Minibinder variants against a bacterial glyoxalase-family protein

The target is a bacterial glyoxalase/fosfomycin resistance/dioxygenase domain-containing protein, or possibly one domain of it.

Target sequence: MTPSSFGKFAVLAIKTRDLPAMTAFYRDVLGLEPKAAGETFSAFHTGAGGELVLWNDAAGPFVPGFAGADLEAAREALLDAKPTEIEDHPGGKHFYLTDPDGNTIAFSNG

Starting binder, a helical miniprotein of 87 residues: SRKFLKTVLEMLAAGGSYTAFSIYPGQNSGRSNPEAFYRLVERVLTPEELRRYDSLDPRQRFEFLAERVKEIKREQGAAALDALIDQ

The site spans target strands carrying Phe41, Glu51, Val53, Trp55 and Tyr96, along with loops at Gly38 to Thr40 and His89 to Gly92. All structures and binding effects described here are computed, and none has been measured. Each variant mutates the working design, meaning the best binder so far, and is compared with it.

1. Q: What does Glu10→Asp do in the binder's first helix? A: The predicted effect is positive, and it enters the working design. Both side chains hydrogen-bond to target Thr40 and the backbone of the Glu39–Thr40 loop. The shorter aspartate no longer puts its charge close to target Glu39, which probably eases repulsion, although binder Thr7 loses its hydrogen bond to target Thr40.

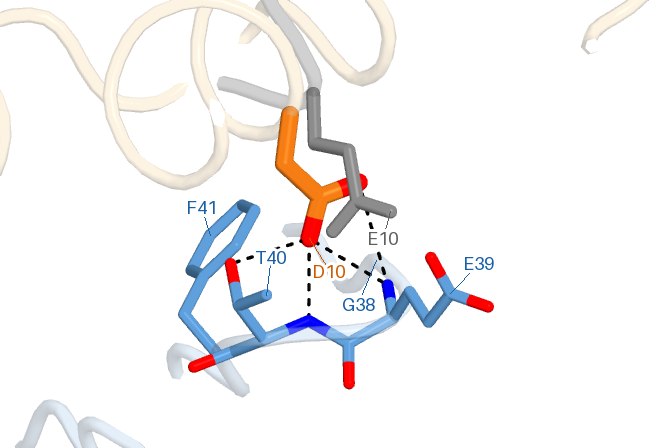
Glu10→Asp, with the old side chain gray, the new one orange, and target Gly38, Glu39, Thr40 and Phe41 blue. Here and below, any dashes link polar atoms that lie close in one sampled model; the text follows the consensus of the predictions, so the two can differ.

2. Q: How does Arg31→Lys fare in helix 3? A: Predicted binding is about the same, so arginine stays. Its salt bridge with target Glu87 disappears and lysine finds no lasting partner, suggesting that this charge pair contributes little.

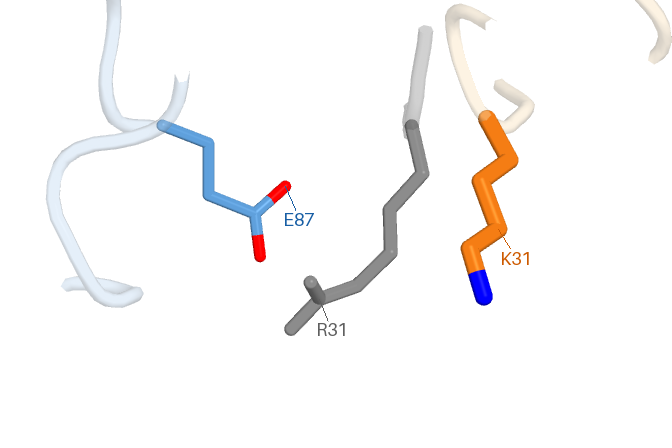
Arg31→Lys beside target Glu87.

3. Q: What follows from Ala14→Asn, in the loop after helix 1? A: It is favored by the calculation and carried forward. Asparagine keeps alanine's contact with target Phe41 and also reaches Gly38, while binder Met11 gains contact with target Trp55. Fuller packing may explain the benefit.

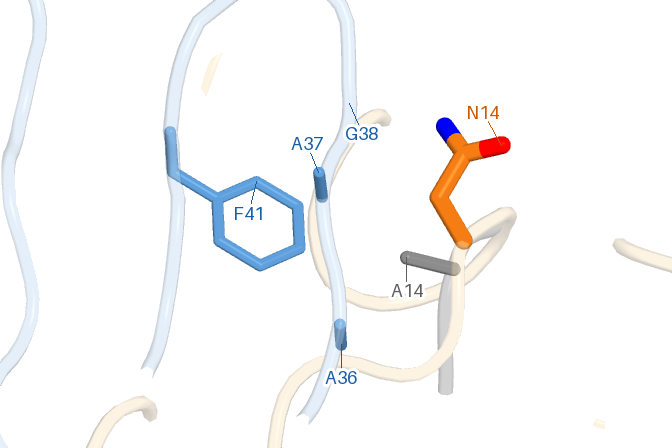
Ala14→Asn with target Ala36, Ala37, Gly38 and Phe41.

4. Q: What happens when Pro25→Met in helix 2 accompanies Pro34→Thr in helix 3? A: The pair is expected to enhance affinity greatly, and both are kept. The binder shifts: residue 25 leaves target Trp55 and Tyr96 for His89, Pro90 and Gly91, and residue 34 moves from target Asp88 to Pro90. Binder Ser22 trades a hydrogen bond with target His89 for one with Gly91, and the binder's Gly26 backbone bonds to target Tyr96. Target Pro90 gains binder Tyr38 but loses Phe4 and Phe21. Removing prolines may let the helices settle better, though neither mutation can be credited alone.

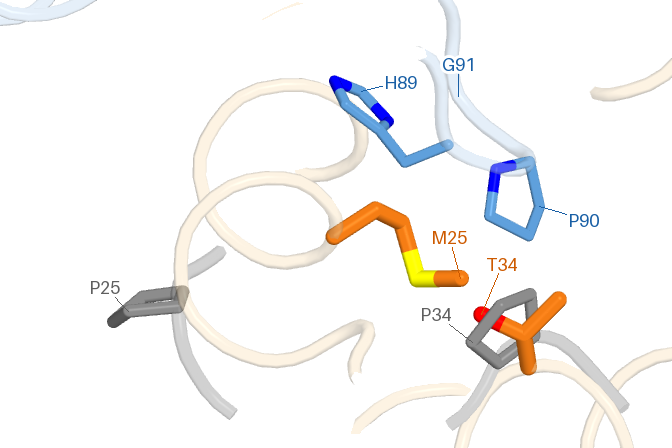
Pro25→Met and Pro34→Thr near target His89, Pro90 and Gly91, with the old binder overlaid on the new pose.

5. Q: What does Gly16→Trp do in the loop before helix 2? A: The predicted effect is strongly negative, so glycine remains. Glycine only grazes target Ala36 and Phe41, whereas tryptophan lies against Phe41, Val53 and Trp55. Binder Ala20 loses contact with target Val53, so the large ring may disrupt existing packing. The loop may also need glycine's flexibility.

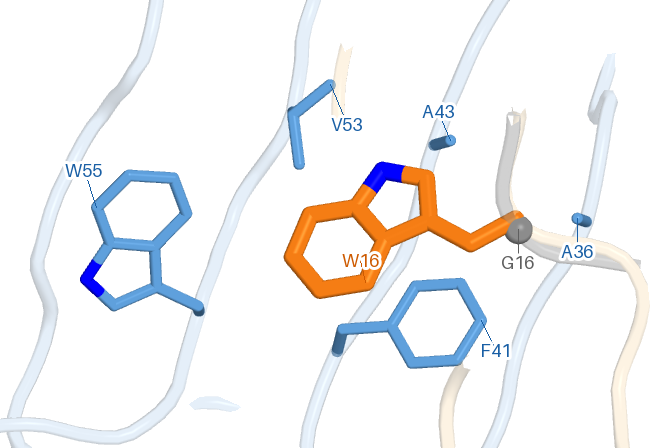
Gly16→Trp among target Ala36, Phe41, Val53 and Trp55.

6. Q: How does Ser22→Asn compare in helix 2? A: The calculation has no clear preference, and serine stays. Asparagine retains the hydrogen bond to the target's Gly91 backbone and exchanges one with Ser108 for bonds to His89 and Asn109. The cost of stripping water from polar groups may offset the new bonds.

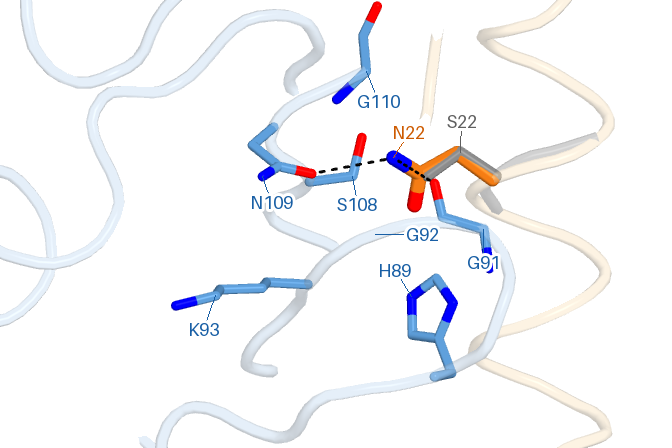
Ser22→Asn with target His89, Gly91, Ser108 and Asn109.

7. Q: What comes of Ser17→Arg, just before helix 2, with Tyr24→Val within it? A: This variant is much less likely to bind, by the model, and is dropped. Serine's hydrogen bond to target Glu51 is lost, and arginine brings its positive charge beside target Lys35. Valine still touches target Trp55. Repulsion is plausible, but the two effects cannot be separated.

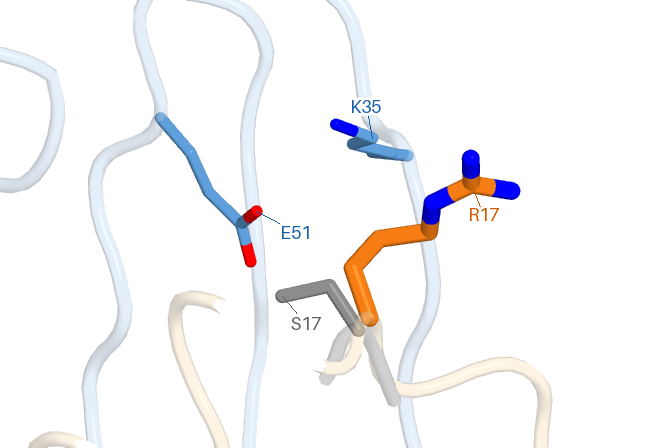
Ser17→Arg with target Lys35 and Glu51.

8. Q: What is the effect of Phe37→Val in helix 3? A: It is expected to reduce affinity, so phenylalanine is retained. Both residues contact target Pro90. Proline often stacks well on a flat ring, which the small, branched valine cannot supply.

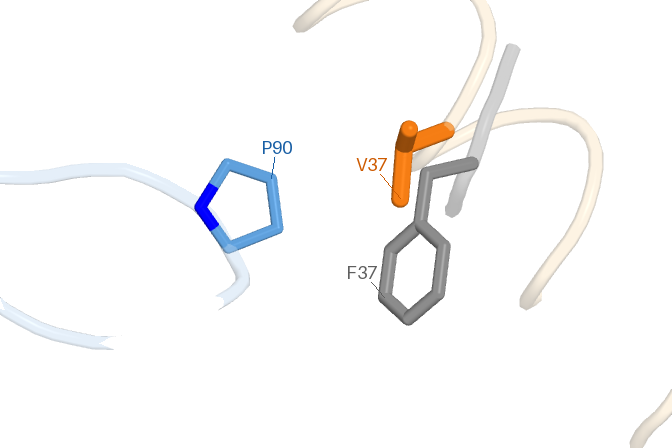
Phe37→Val beside target Pro90.

9. Q: How does the model respond to Gln27→Phe in helix 2? A: The predicted effect is neutral, and glutamine stays. Phenylalanine rests against target Ala13, Trp55, Val63 and Tyr96, which glutamine only brushes. The contacts do not explain why this added packing brings no gain.

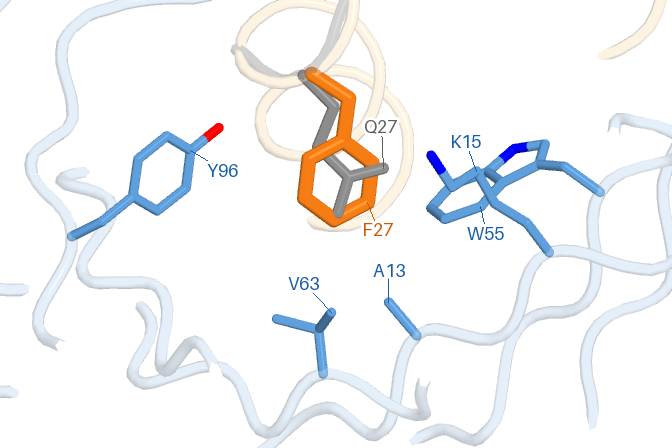
Gln27→Phe among target Ala13, Lys15, Trp55, Val63 and Tyr96.

10. Q: What about Ser17→His together with Gly26→Phe? A: The calculation strongly disfavors the pair, and neither is kept. Histidine touches target Glu51 without serine's hydrogen bond. In helix 2, phenylalanine meets target His89, His94 and Tyr96, but the backbone bond to Tyr96 disappears. Added bulk at either position could be responsible.

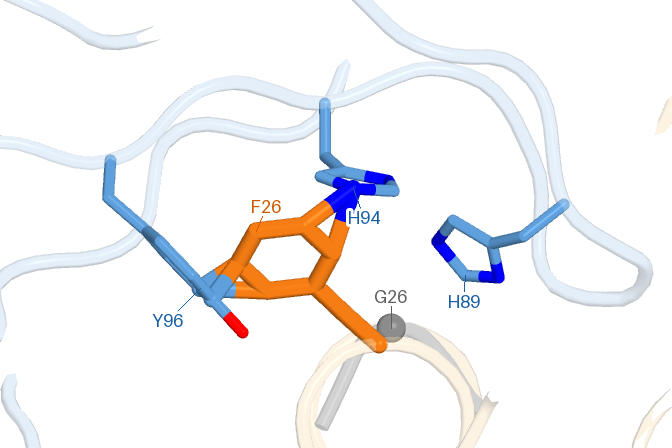
Gly26→Phe with target His89, His94 and Tyr96.

11. Q: What does Tyr38→Trp do in helix 3? A: Expected affinity is essentially unchanged, so tyrosine remains. Either ring sits against target Pro90, and the larger one apparently adds nothing useful.

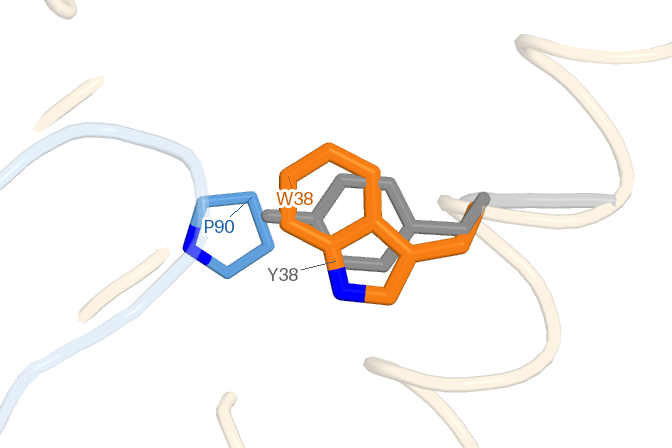
Tyr38→Trp beside target Pro90.

12. Q: How does Ser17→Tyr fare? A: Its predicted effect is strongly negative, and serine stays. Tyrosine leans on target Lys35 and gives up the hydrogen bond to Glu51. This loop position is therefore sensitive by itself, perhaps to the lost bond, perhaps to size.

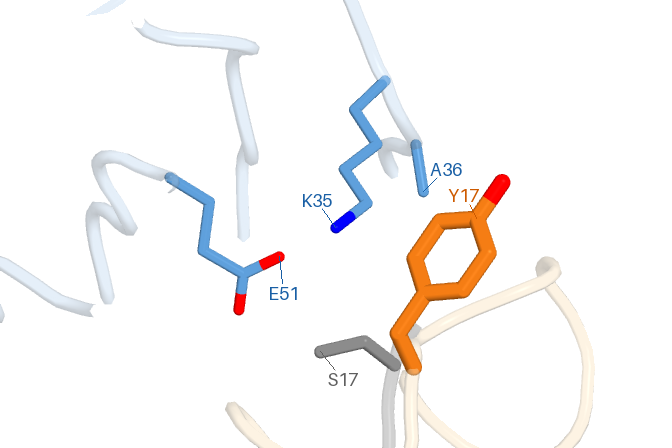
Ser17→Tyr with target Lys35, Ala36 and Glu51.

13. Q: What follows from Tyr24→Ser in helix 2? A: Binding becomes less likely, by the model, so tyrosine is kept. Serine still touches target Trp55 and even hydrogen-bonds to it, while binder Met25 loses contact with target Gly91. A small polar group probably cannot replace the broad surface that tyrosine offers tryptophan.

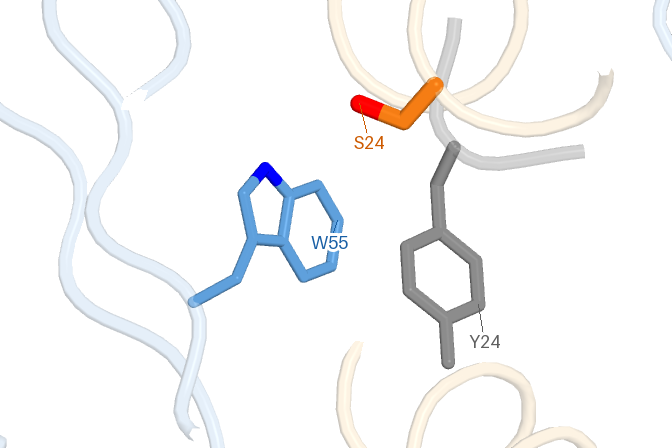
Tyr24→Ser beside target Trp55.

14. Q: What happens when Asn14→Asp is combined with Phe37→Val? A: The pair is disfavored by the calculation and set aside. Both positions keep their partners, but binder Asp10 loses packing against target Gly38 and Glu39 and now sits near Glu39's like charge. Valine was already unfavorable alone, so the share due to Asp14 is uncertain.

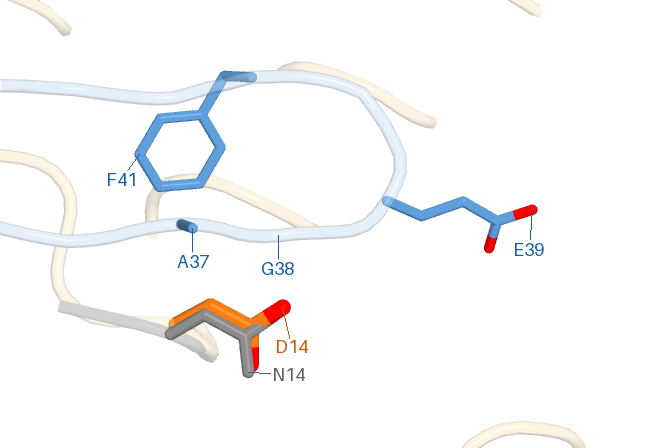
Asn14→Asp with target Ala37, Gly38, Glu39 and Phe41.

15. Q: How does Arg59→Lys compare in helix 5? A: The model finds binding about equally likely, and arginine stays. It only skims target Gly110, and lysine makes no persistent contact, so little seems to depend on this peripheral position.

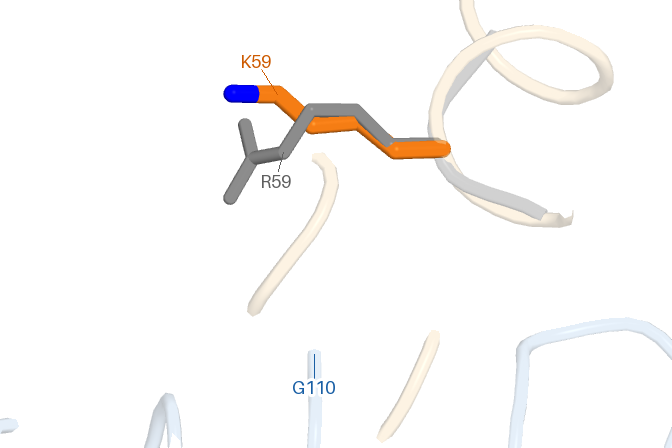
Arg59→Lys near target Gly110.

16. Q: What is the effect of Ser17→Trp? A: It is expected to reduce affinity sharply and is not adopted. Tryptophan preserves a hydrogen bond to target Glu51 and contacts Lys35, Ala43 and Val53, but binder Ala20 loses its hold on target Val53. Since the bond survives here, excess bulk is the likeliest common explanation for the position 17 results.

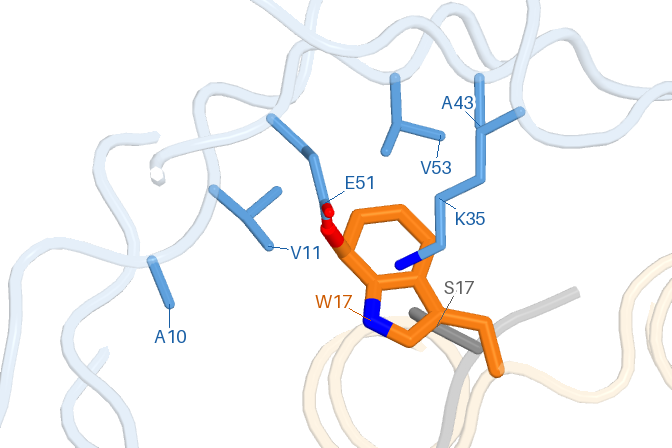
Ser17→Trp among target Lys35, Ala43, Glu51 and Val53.

17. Q: What does Phe37→Ile do? A: The predicted effect is negative, leaving phenylalanine in place. Isoleucine still meets target Pro90, but binder Thr34 no longer does, and binder Tyr18 and Ser22 lose their hydrogen bonds to the target's Gly91 backbone. New contacts, including a bond from Tyr18 to target Asn109, apparently fail to compensate.

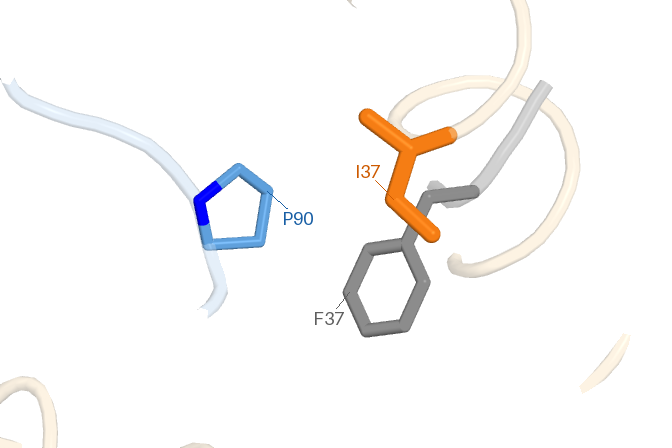
Phe37→Ile beside target Pro90.

18. Q: How does Phe37→His fare? A: The calculation rates it about level with the working design, which stays as it is. Histidine maintains the contact with target Pro90. Set against valine and isoleucine, this suggests that a flat ring matters more than hydrophobicity, or that branching near the backbone suits this helix poorly.

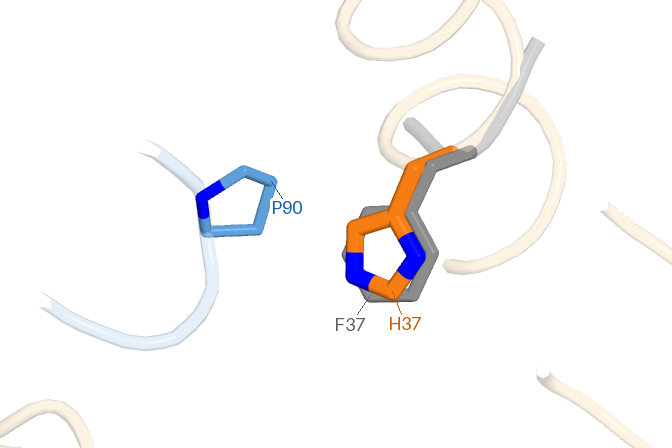
Phe37→His beside target Pro90.

19. Q: What comes of Gly16→Ala in the loop with Ala20→Arg in helix 2? A: The model makes binding far less likely, and neither is retained. Ala16 contacts target Phe41. Arg20 keeps the contact with target Val53, reaches Phe41 and Phe62, and forms a salt bridge with Glu51, while binder Met25 loses target His89. Crowding at either position may outweigh the new interactions.

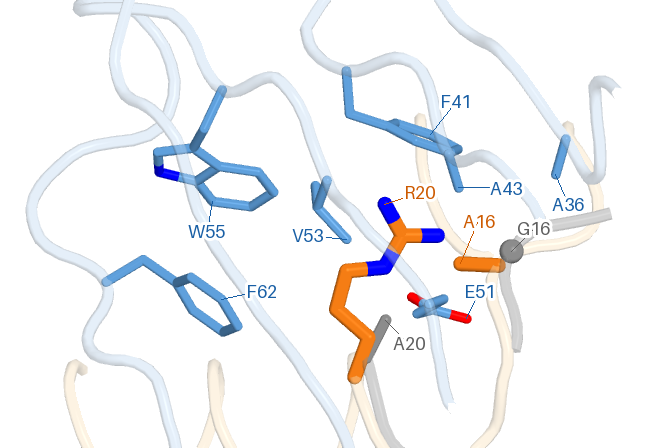
Gly16→Ala and Ala20→Arg with target Phe41, Glu51, Val53 and Phe62.

The best design overall carries Glu10→Asp, Ala14→Asn, Pro25→Met and Pro34→Thr. The calculation strongly favors it over the start and models its interface with confidence.

Final sequence: SRKFLKTVLDMLANGGSYTAFSIYMGQNSGRSNTEAFYRLVERVLTPEELRRYDSLDPRQRFEFLAERVKEIKREQGAAALDALIDQ

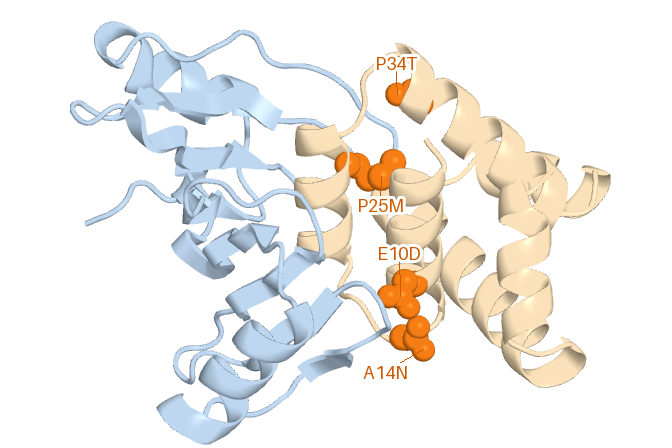
The final complex, with the target pale blue, the binder pale orange and side chains that differ from the start as orange spheres.

What does this target want from a binder? At the target's Gly38 to Thr40 loop, the predictions favor a short hydrogen-bonding aspartate at binder position 10, clear of target Glu39's charge, and asparagine at 14. Across the strands they favor small binder residues: Gly16, Ser17 bonded to target Glu51, and possibly Ala20, which was changed only in a pair. Binder Tyr24 supplies a broad ring against target Trp55.

Around the target's His89 to Gly91 loop, the predictions favor binder Met25 and Thr34 together in place of prolines, and a flat ring at position 37 against target Pro90. They argue against bulk at binder positions 16 and 17, serine at 24, and valine or isoleucine at 37. The substitutions tried at 22, 27, 31, 38 and 59 make little computed difference, even where they add contacts.